# A helical minibinder against a streptococcal cyclophilin-like domain

The binder covered a patch of β-strands and flanking loops on a cyclophilin-like domain-containing protein from Streptococcus. On this surface, aromatic and aliphatic side chains lay among acidic and amide groups.

Target sequence: MAFLVTIAGESFELILENNASAKAFAKLLPLELDMADVNGNEKFYLLADHLPRKEKCSCSIKTGDLLLCQTNELTFFYDDCKTCFKYTYLGHIKDTTNFSKSMAGKNVTVVFEEK

Starting binder sequence: ELREALEELIAIAEPYAKQGQDVNIILKVAIKILDHGQRQEVDELARIARESDLGIDPDVAARIREAAERVKREAAN

Co-folded model of the target and the binder:
């Protein structure tokens, strides 16, 4: 199932996982989120809704990974990152060409929708 | 005031955000309150700081906890 992510007028295909958390996230769409920059490698948004979680230690995060921390902390990485933080994996951007560039800056509006 | 308290918390937490997941969460929530006006999350910020084992140097953890409590106090004013 394919979804569309639009950032600063650029569109990217998001591939969601086939898990309960990703399915619950998909039911919230469409979303238009003003995401804050954190650590220079991720965008963050605190969702109003709480989603199921099945957190795993993630030692190697890749550009374009969409993750959930706790039940409502949506995290979108735009650089590769090594960490042992626990996340629920929601999905990833299929083709990350120009994704980091589109995510550059302090705050960006990210639109999530079904294709 | 609330802005100054948030800026102080962010400054203390930011160098340690990659060392502890709960420090990272505190940083992210503080930034969201400061930059996007999500004041309703102040109580959650203070709770995380107070209740979590931050997994970092105890002296820095104490500073983060104190700064988060200041944020809560300033938000109530």
């Amino acid at each position: 199932m394919a979804f569309l992510v639009t950032i600063a007028g650029e569109s990217f295909e998001l591939i969601l996982e086939n898990n309960a958390s990703a399915k619950a996230f998909a039911k919230l769409l469409p979303l238009e989120l003003d995401m804050a920059d954190v650590n220079g490698n991720e965008k963050f948004y605190l969702l109003a809704d709480h989603l199921p979680r099945k957190e795993k230690c993630s030692c190697s995060i890749k550009t374009g990974d969409l993750l959930l921390c706790q039940t409502n902390e949506l995290t979108f990485f735009y650089d590769d990152c090594k960490t042992c933080f626990k996340y629920t994996y929601l999905g990833h951007i299929k083709d990350t060409t120009n994704f980091s560039k589109s995510m550059a800056g302090k705050n960006v509006t990210v639109v999530f929708e079904e294709k | 005031e609330l802005r100054e308290a948030l800026e102080e918390l962010i400054a203390i937490a930011e160098p340690y955000a990659k060392q502890g997941q709960d420090v990272n969460i505190i940083l992210k929530v503080a930034i969201k309150i400061l930059d996007h006006g999500q004041r309703q999350e102040v109580d959650e910020l203070a709770r995380i700081a107070r209740e979590s084992d931050l997994g970092i140097d105890p002296d820095v953890a104490a500073r983060i906890r104190e700064a988060a409590e200041r944020v809560k106090r300033e938000a109530a004013n």

All structures and binding outcomes described here were computed rather than measured. Each step applied one or more edits to the template, meaning the best binder so far, and was judged against it.

## Step 1: Gln21Met

Gln21Met decreased predicted affinity. In the template, Gln21 on the binder's second helix rested against target Phe85 and hydrogen-bonded to the backbone of target Lys86. The variant could not be placed reliably, but the loss of glutamine's amide was a plausible cause.

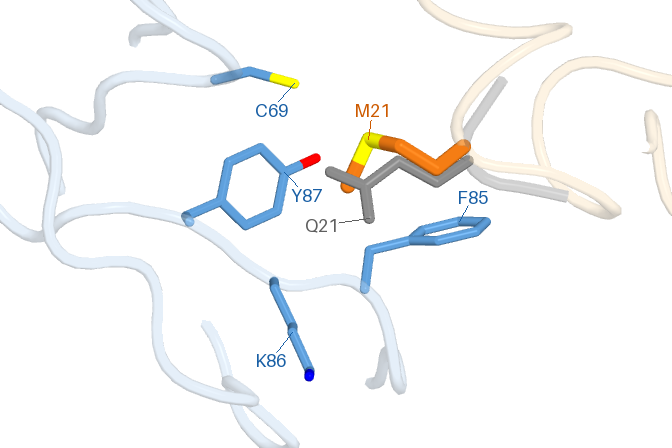
Gln21Met beside target Phe85 and Lys86, with the old side chain gray, the new one orange and target residues blue. These views use one predicted model apiece and draw its polar contacts as dashes; only those that persist from model to model count as bonds in the text.

## Step 2: Gln21Ile, Asn24Ser and Asp35Glu

The combination of Gln21Ile, Asn24Ser and Asp35Glu ranked worse and gave no dependable complex. Binder Gln21 and Asn24 had both lain against target Phe85, while Asp35, farther along the same helix, formed a salt bridge with target Lys106. Glutamate preserved that charge, so suspicion fell on the edits near Phe85, though their shares could not be separated.

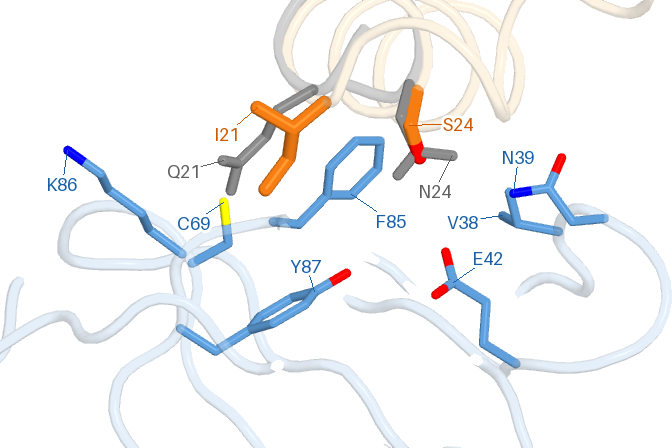
Gln21Ile and Asn24Ser, laid onto the template's pose, near target Glu42, Phe85 and Lys86.

## Step 3: Gln21Phe, Leu27Ile and Asp35Leu

With Gln21Phe, Leu27Ile and Asp35Leu, the design was predicted to bind worse. Its placement was uncertain, perhaps because hydrophobic side chains could supply neither the hydrogen bond to target Lys86 nor the salt bridge to target Lys106. Binder Leu27 had only grazed target Val38 and Asn39.

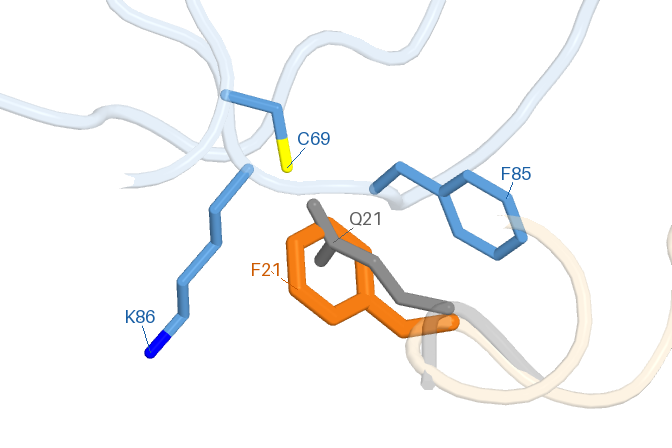
Gln21Phe, superimposed on the template's pose, with target Cys69, Phe85 and Lys86.

## Step 4: Ala17Leu

Ala17Leu was inferior by the score. Ala17 sat in a binder loop, just brushing target Asn39 and Phe85. Leucine may have been too bulky there, although no trustworthy model of the complex was available to show this.

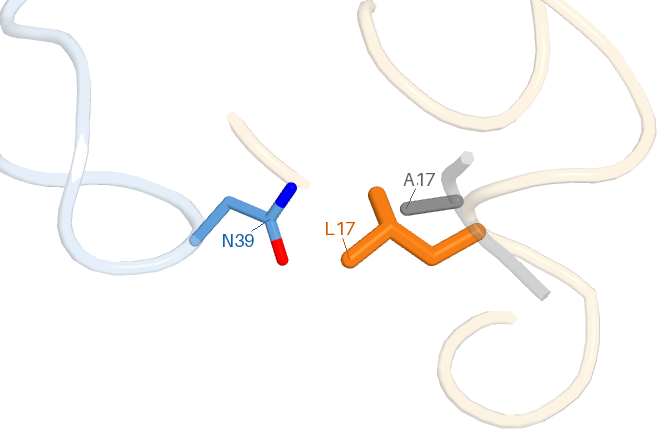
Ala17Leu next to target Asn39.

## Step 5: Gln21Met and Asp35Trp

Predicted affinity decreased with Gln21Met and Asp35Trp, and the binding geometry was unresolved. The edits removed the polar groups that had engaged target Lys86 and Lys106. Methionine had already fared poorly alone, and tryptophan did not rescue it.

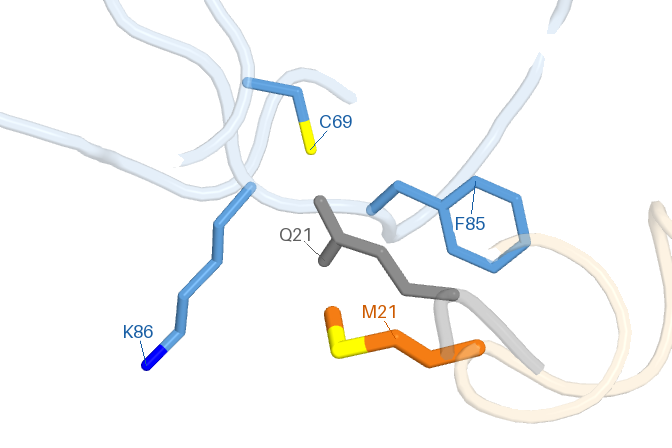
Gln21Met with target Cys69, Phe85 and Lys86.

## Step 6: Lys28Glu

Lys28Glu ranked worse. From the middle of the binder's second helix, Lys28 had stretched across target Val38 and Phe44, forming a salt bridge with target Glu42 and a hydrogen bond to target Thr75. The variant found no convincing fit, possibly because it brought one carboxylate toward another.

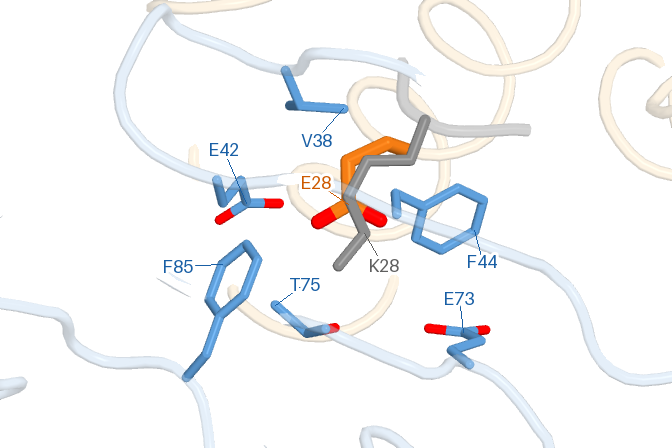
Lys28Glu among target Val38, Glu42, Phe44, Glu73 and Thr75.

## Step 7: Lys28Ile, Val29Tyr and Glu41Tyr

Together, Lys28Ile, Val29Tyr and Glu41Tyr were inferior by the score, leaving the binder's position in doubt. Binder Val29 had lightly touched target Phe44, and Glu41, on the third helix, had leaned on target Leu46. The larger tyrosines apparently did not make up for lysine's lost polar bonds.

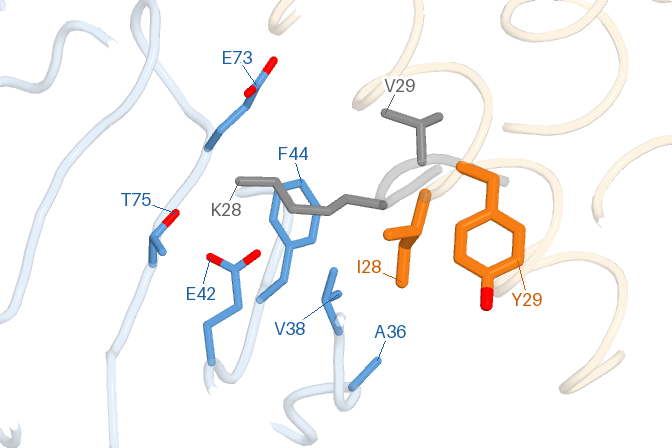
Lys28Ile and Val29Tyr near target Val38, Glu42 and Phe44.

## Step 8: Lys28Arg, Asp35Val and Gln38Tyr

The variant carrying Lys28Arg, Asp35Val and Gln38Tyr was predicted to bind worse, with no reliable arrangement on the target. Arginine kept the positive charge, but its broad tip may have fitted poorly beside target Glu42. The cause could equally have been the lost charge at binder position 35, or the ring replacing loop residue Gln38, which had skimmed target Tyr45.

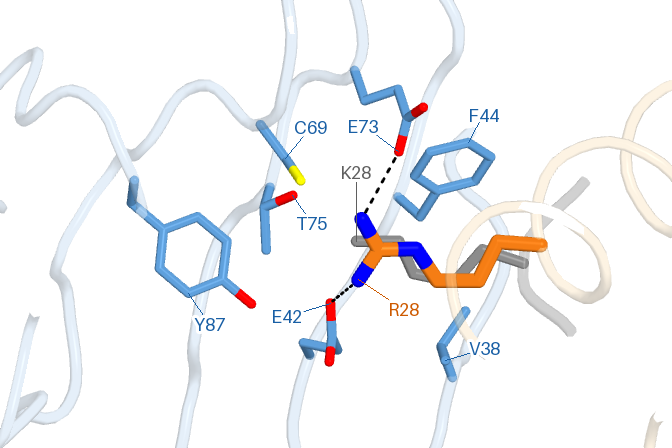
Lys28Arg with target Glu42, Phe44, Glu73 and Thr75.

## Step 9: Lys28Ile

On its own, Lys28Ile decreased predicted affinity. Isoleucine offered hydrocarbon to target Val38 and Phe44 but no partner for target Glu42 or Thr75. Although its contacts could not be established, the outcome suggested that this site required more than a nonpolar side chain.

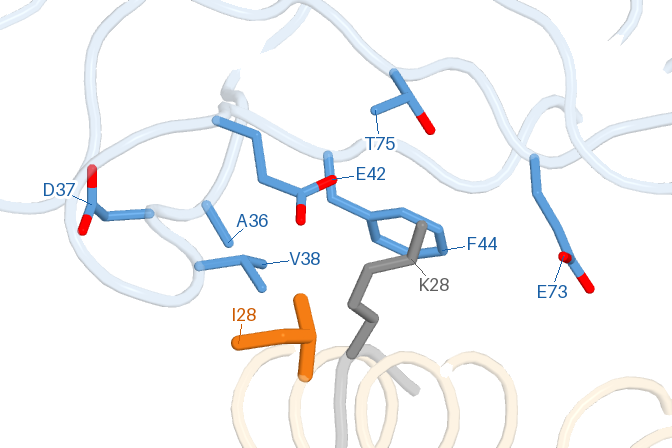
Lys28Ile facing target Val38, Glu42, Phe44 and Thr75.

## Step 10: Gln21Ile

Gln21Ile alone ranked worse, so the starting design remained the template. Like methionine, isoleucine yielded no credible complex and lacked a side-chain group able to bond to the backbone of target Lys86.

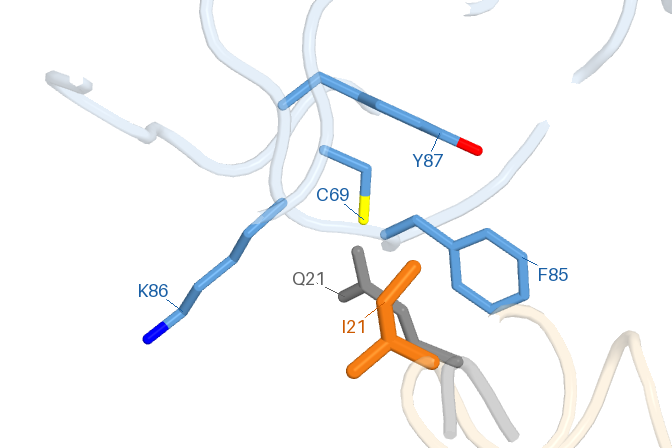
Gln21Ile beside target Phe85, Lys86 and Tyr87.

## Step 11: Ala17Gly and Ile25Arg

With Ala17Gly and Ile25Arg, predicted affinity increased greatly, and the variant became the template. The backbone of binder Gly17 hydrogen-bonded to target Asn39, perhaps because glycine let the loop bend closer. On the second helix, Ile25 had lain against target Cys69, Gln70 and Glu73. Arginine kept the Gln70 contact, hydrogen-bonded to target Asn72 and formed a salt bridge with Glu73.

Elsewhere, binder Asn24 gained a hydrogen bond to target Glu42, and binder Lys28 met target Glu73. Neither edit was tested alone, so the gain belonged to the pair.

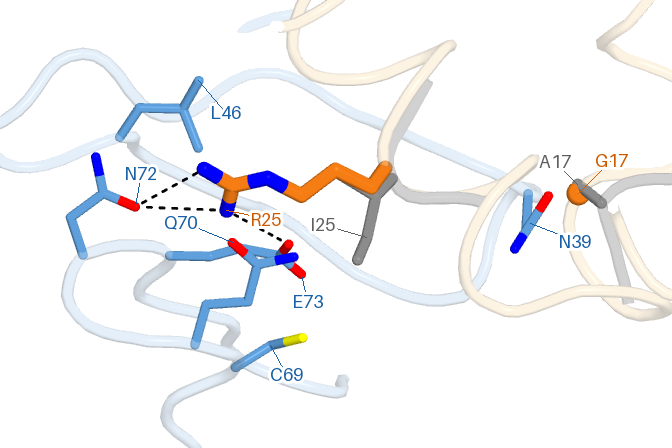
Ile25Arg and Ala17Gly with target Asn39, Gln70, Asn72 and Glu73.

## Step 12: Lys32Ser

Lys32Ser was superior by the score and was carried forward. Lys32, on the second helix, had contacted target Leu46 and hydrogen-bonded to its backbone. Serine kept the contact without the bond, and binder Gln38 now bonded to that backbone. Binder His36 also gained a hydrogen bond to the backbone of target Asp34 and a contact with target Tyr45. The smaller side chain may have let its neighbors settle against the strands.

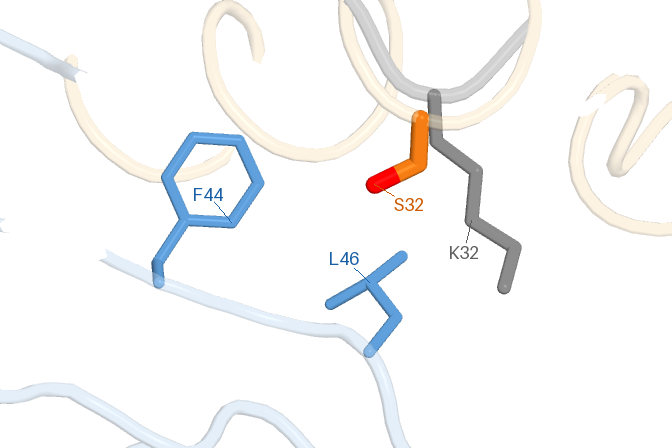
Lys32Ser near target Phe44 and Leu46.

## Step 13: Gly20Asp, Arg25Ile and Val29Lys

The design with Gly20Asp, Arg25Ile and Val29Lys ranked better and became the template. In the preceding model, binder Arg25 had already lost its polar bonds and simply lay against target Cys69 and Gln70, as the restored isoleucine now did. Loop residue Asp20, like glycine before it, hardly reached target Phe85. Binder Val29 had rested on target Leu46, whereas lysine only brushed Leu46 and Gln70.

New hydrogen bonds joined binder His36 to target Asp34 and binder Glu41 to target Asn72. The edited residues' own contacts did not explain the gain.

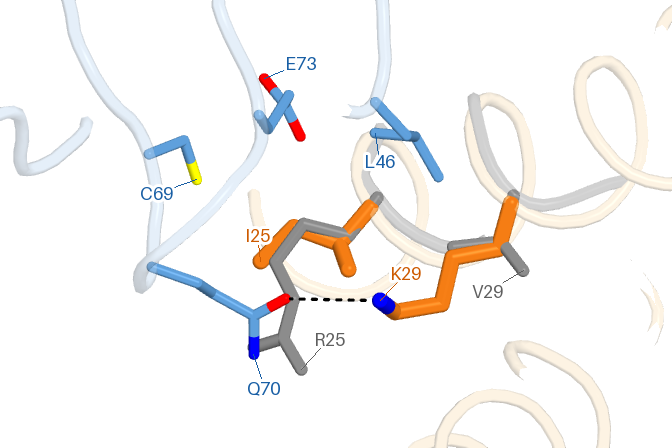
Arg25Ile and Val29Lys with target Leu46, Cys69 and Gln70.

## Step 14: Gln21Phe, Leu27Glu and Gln38Phe

After Gln21Phe, Leu27Glu and Gln38Phe, the design was predicted to bind far worse. Binder Phe21 contacted target Cys69, Phe85 and Lys86, and binder Phe38 contacted target Tyr45 and Leu46, but each ring cost a hydrogen bond to the target backbone. Glu27 kept leucine's contact with target Val38, placing a charge beside a nonpolar group.

The bonds from binder Lys28 to target Thr75 and from binder Glu41 to target Asn72 also disappeared. The added aromatic contact seemed a poor exchange for these polar interactions.

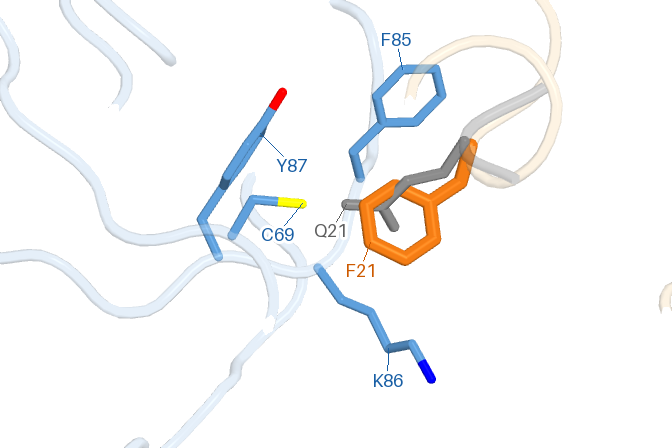
Gln21Phe among target Cys69, Phe85, Lys86 and Tyr87.

## Step 15: Lys18Arg, Lys29Leu and Asp35Val

Lys18Arg, Lys29Leu and Asp35Val together decreased predicted affinity. In the binder loop, Arg18 retained lysine's contact with target Asn39, bonded to its backbone and reached target Asn41. Binder positions 29 and 35 were marginal before and after, since Asp35 no longer had its salt bridge in this template.

Binder Ile31 gained a contact with target Val38, but the hydrogen bonds acquired in step 13 were lost, which may have outweighed the gains.

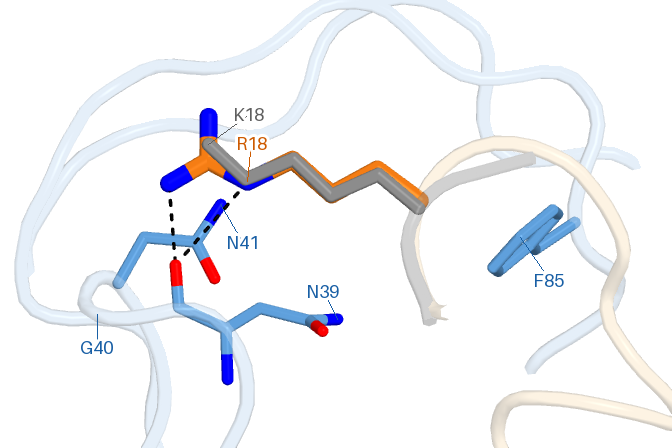
Lys18Arg near target Asn39, Gly40 and Asn41.

## Step 16: Gln21Asn

Gln21Asn ranked worse, leaving the template unchanged. Asparagine preserved both the contact with target Phe85 and the hydrogen bond to the backbone of target Lys86, so the contacts did not account for the difference. The shorter side chain may have made them with poorer geometry.

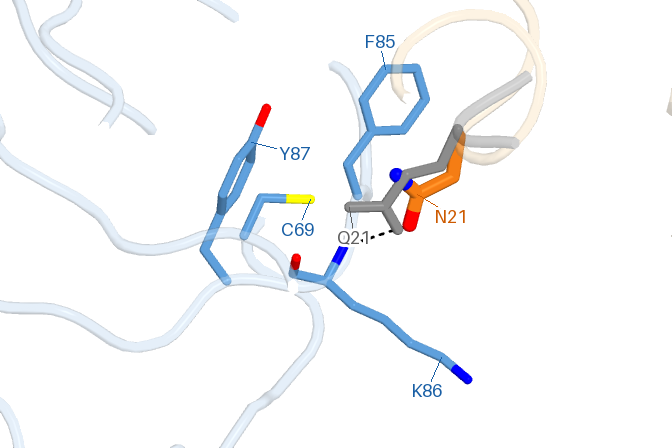
Gln21Asn beside target Phe85 and Lys86.

## The resulting design and the target's preferences

The best design was that of step 13, which ranked far better than the start and had a confidently modelled interface. It carried Ala17Gly, Gly20Asp, Val29Lys and Lys32Ser, with position 25 back at isoleucine.

Final binder sequence: ELREALEELIAIAEPYGKQDQDVNIILKKAISILDHGQRQEVDELARIARESDLGIDPDVAARIREAAERVKREAAN

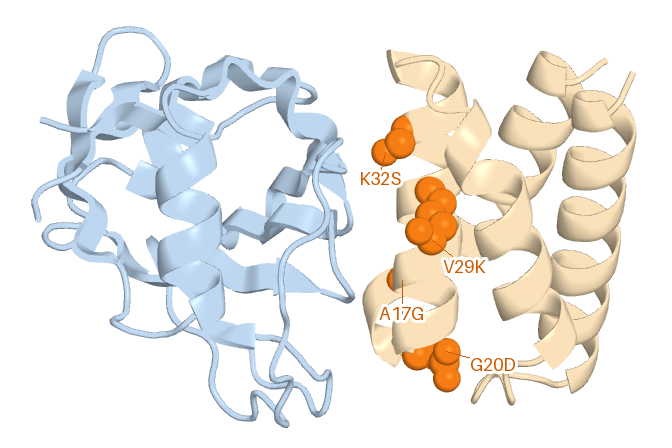
The final complex, with the target pale blue, the binder pale orange and side chains that differ from the start shown as orange spheres.

The predictions favored a helix whose side chains combined packing with polar bonds. At binder position 21 they favored glutamine, resting on target Phe85 and bonding to the Lys86 backbone. At position 28 they favored lysine, crossing target Val38 and Phe44 to reach Glu42, Glu73 and Thr75. Alongside, binder Ile25, Leu27 and Ile31 provided aliphatic contact, while Asn24, His36, Gln38 and Glu41 supplied hydrogen bonds.

Small residues were favored on either side of this center: serine at binder position 32 and, less certainly, glycine at 17. The predictions went against leucine at 17, a hydrophobic or shortened side chain at 21, and an acidic or nonpolar one at 28. They also disfavored a combination that traded hydrogen bonds to the target backbone for aromatic bulk.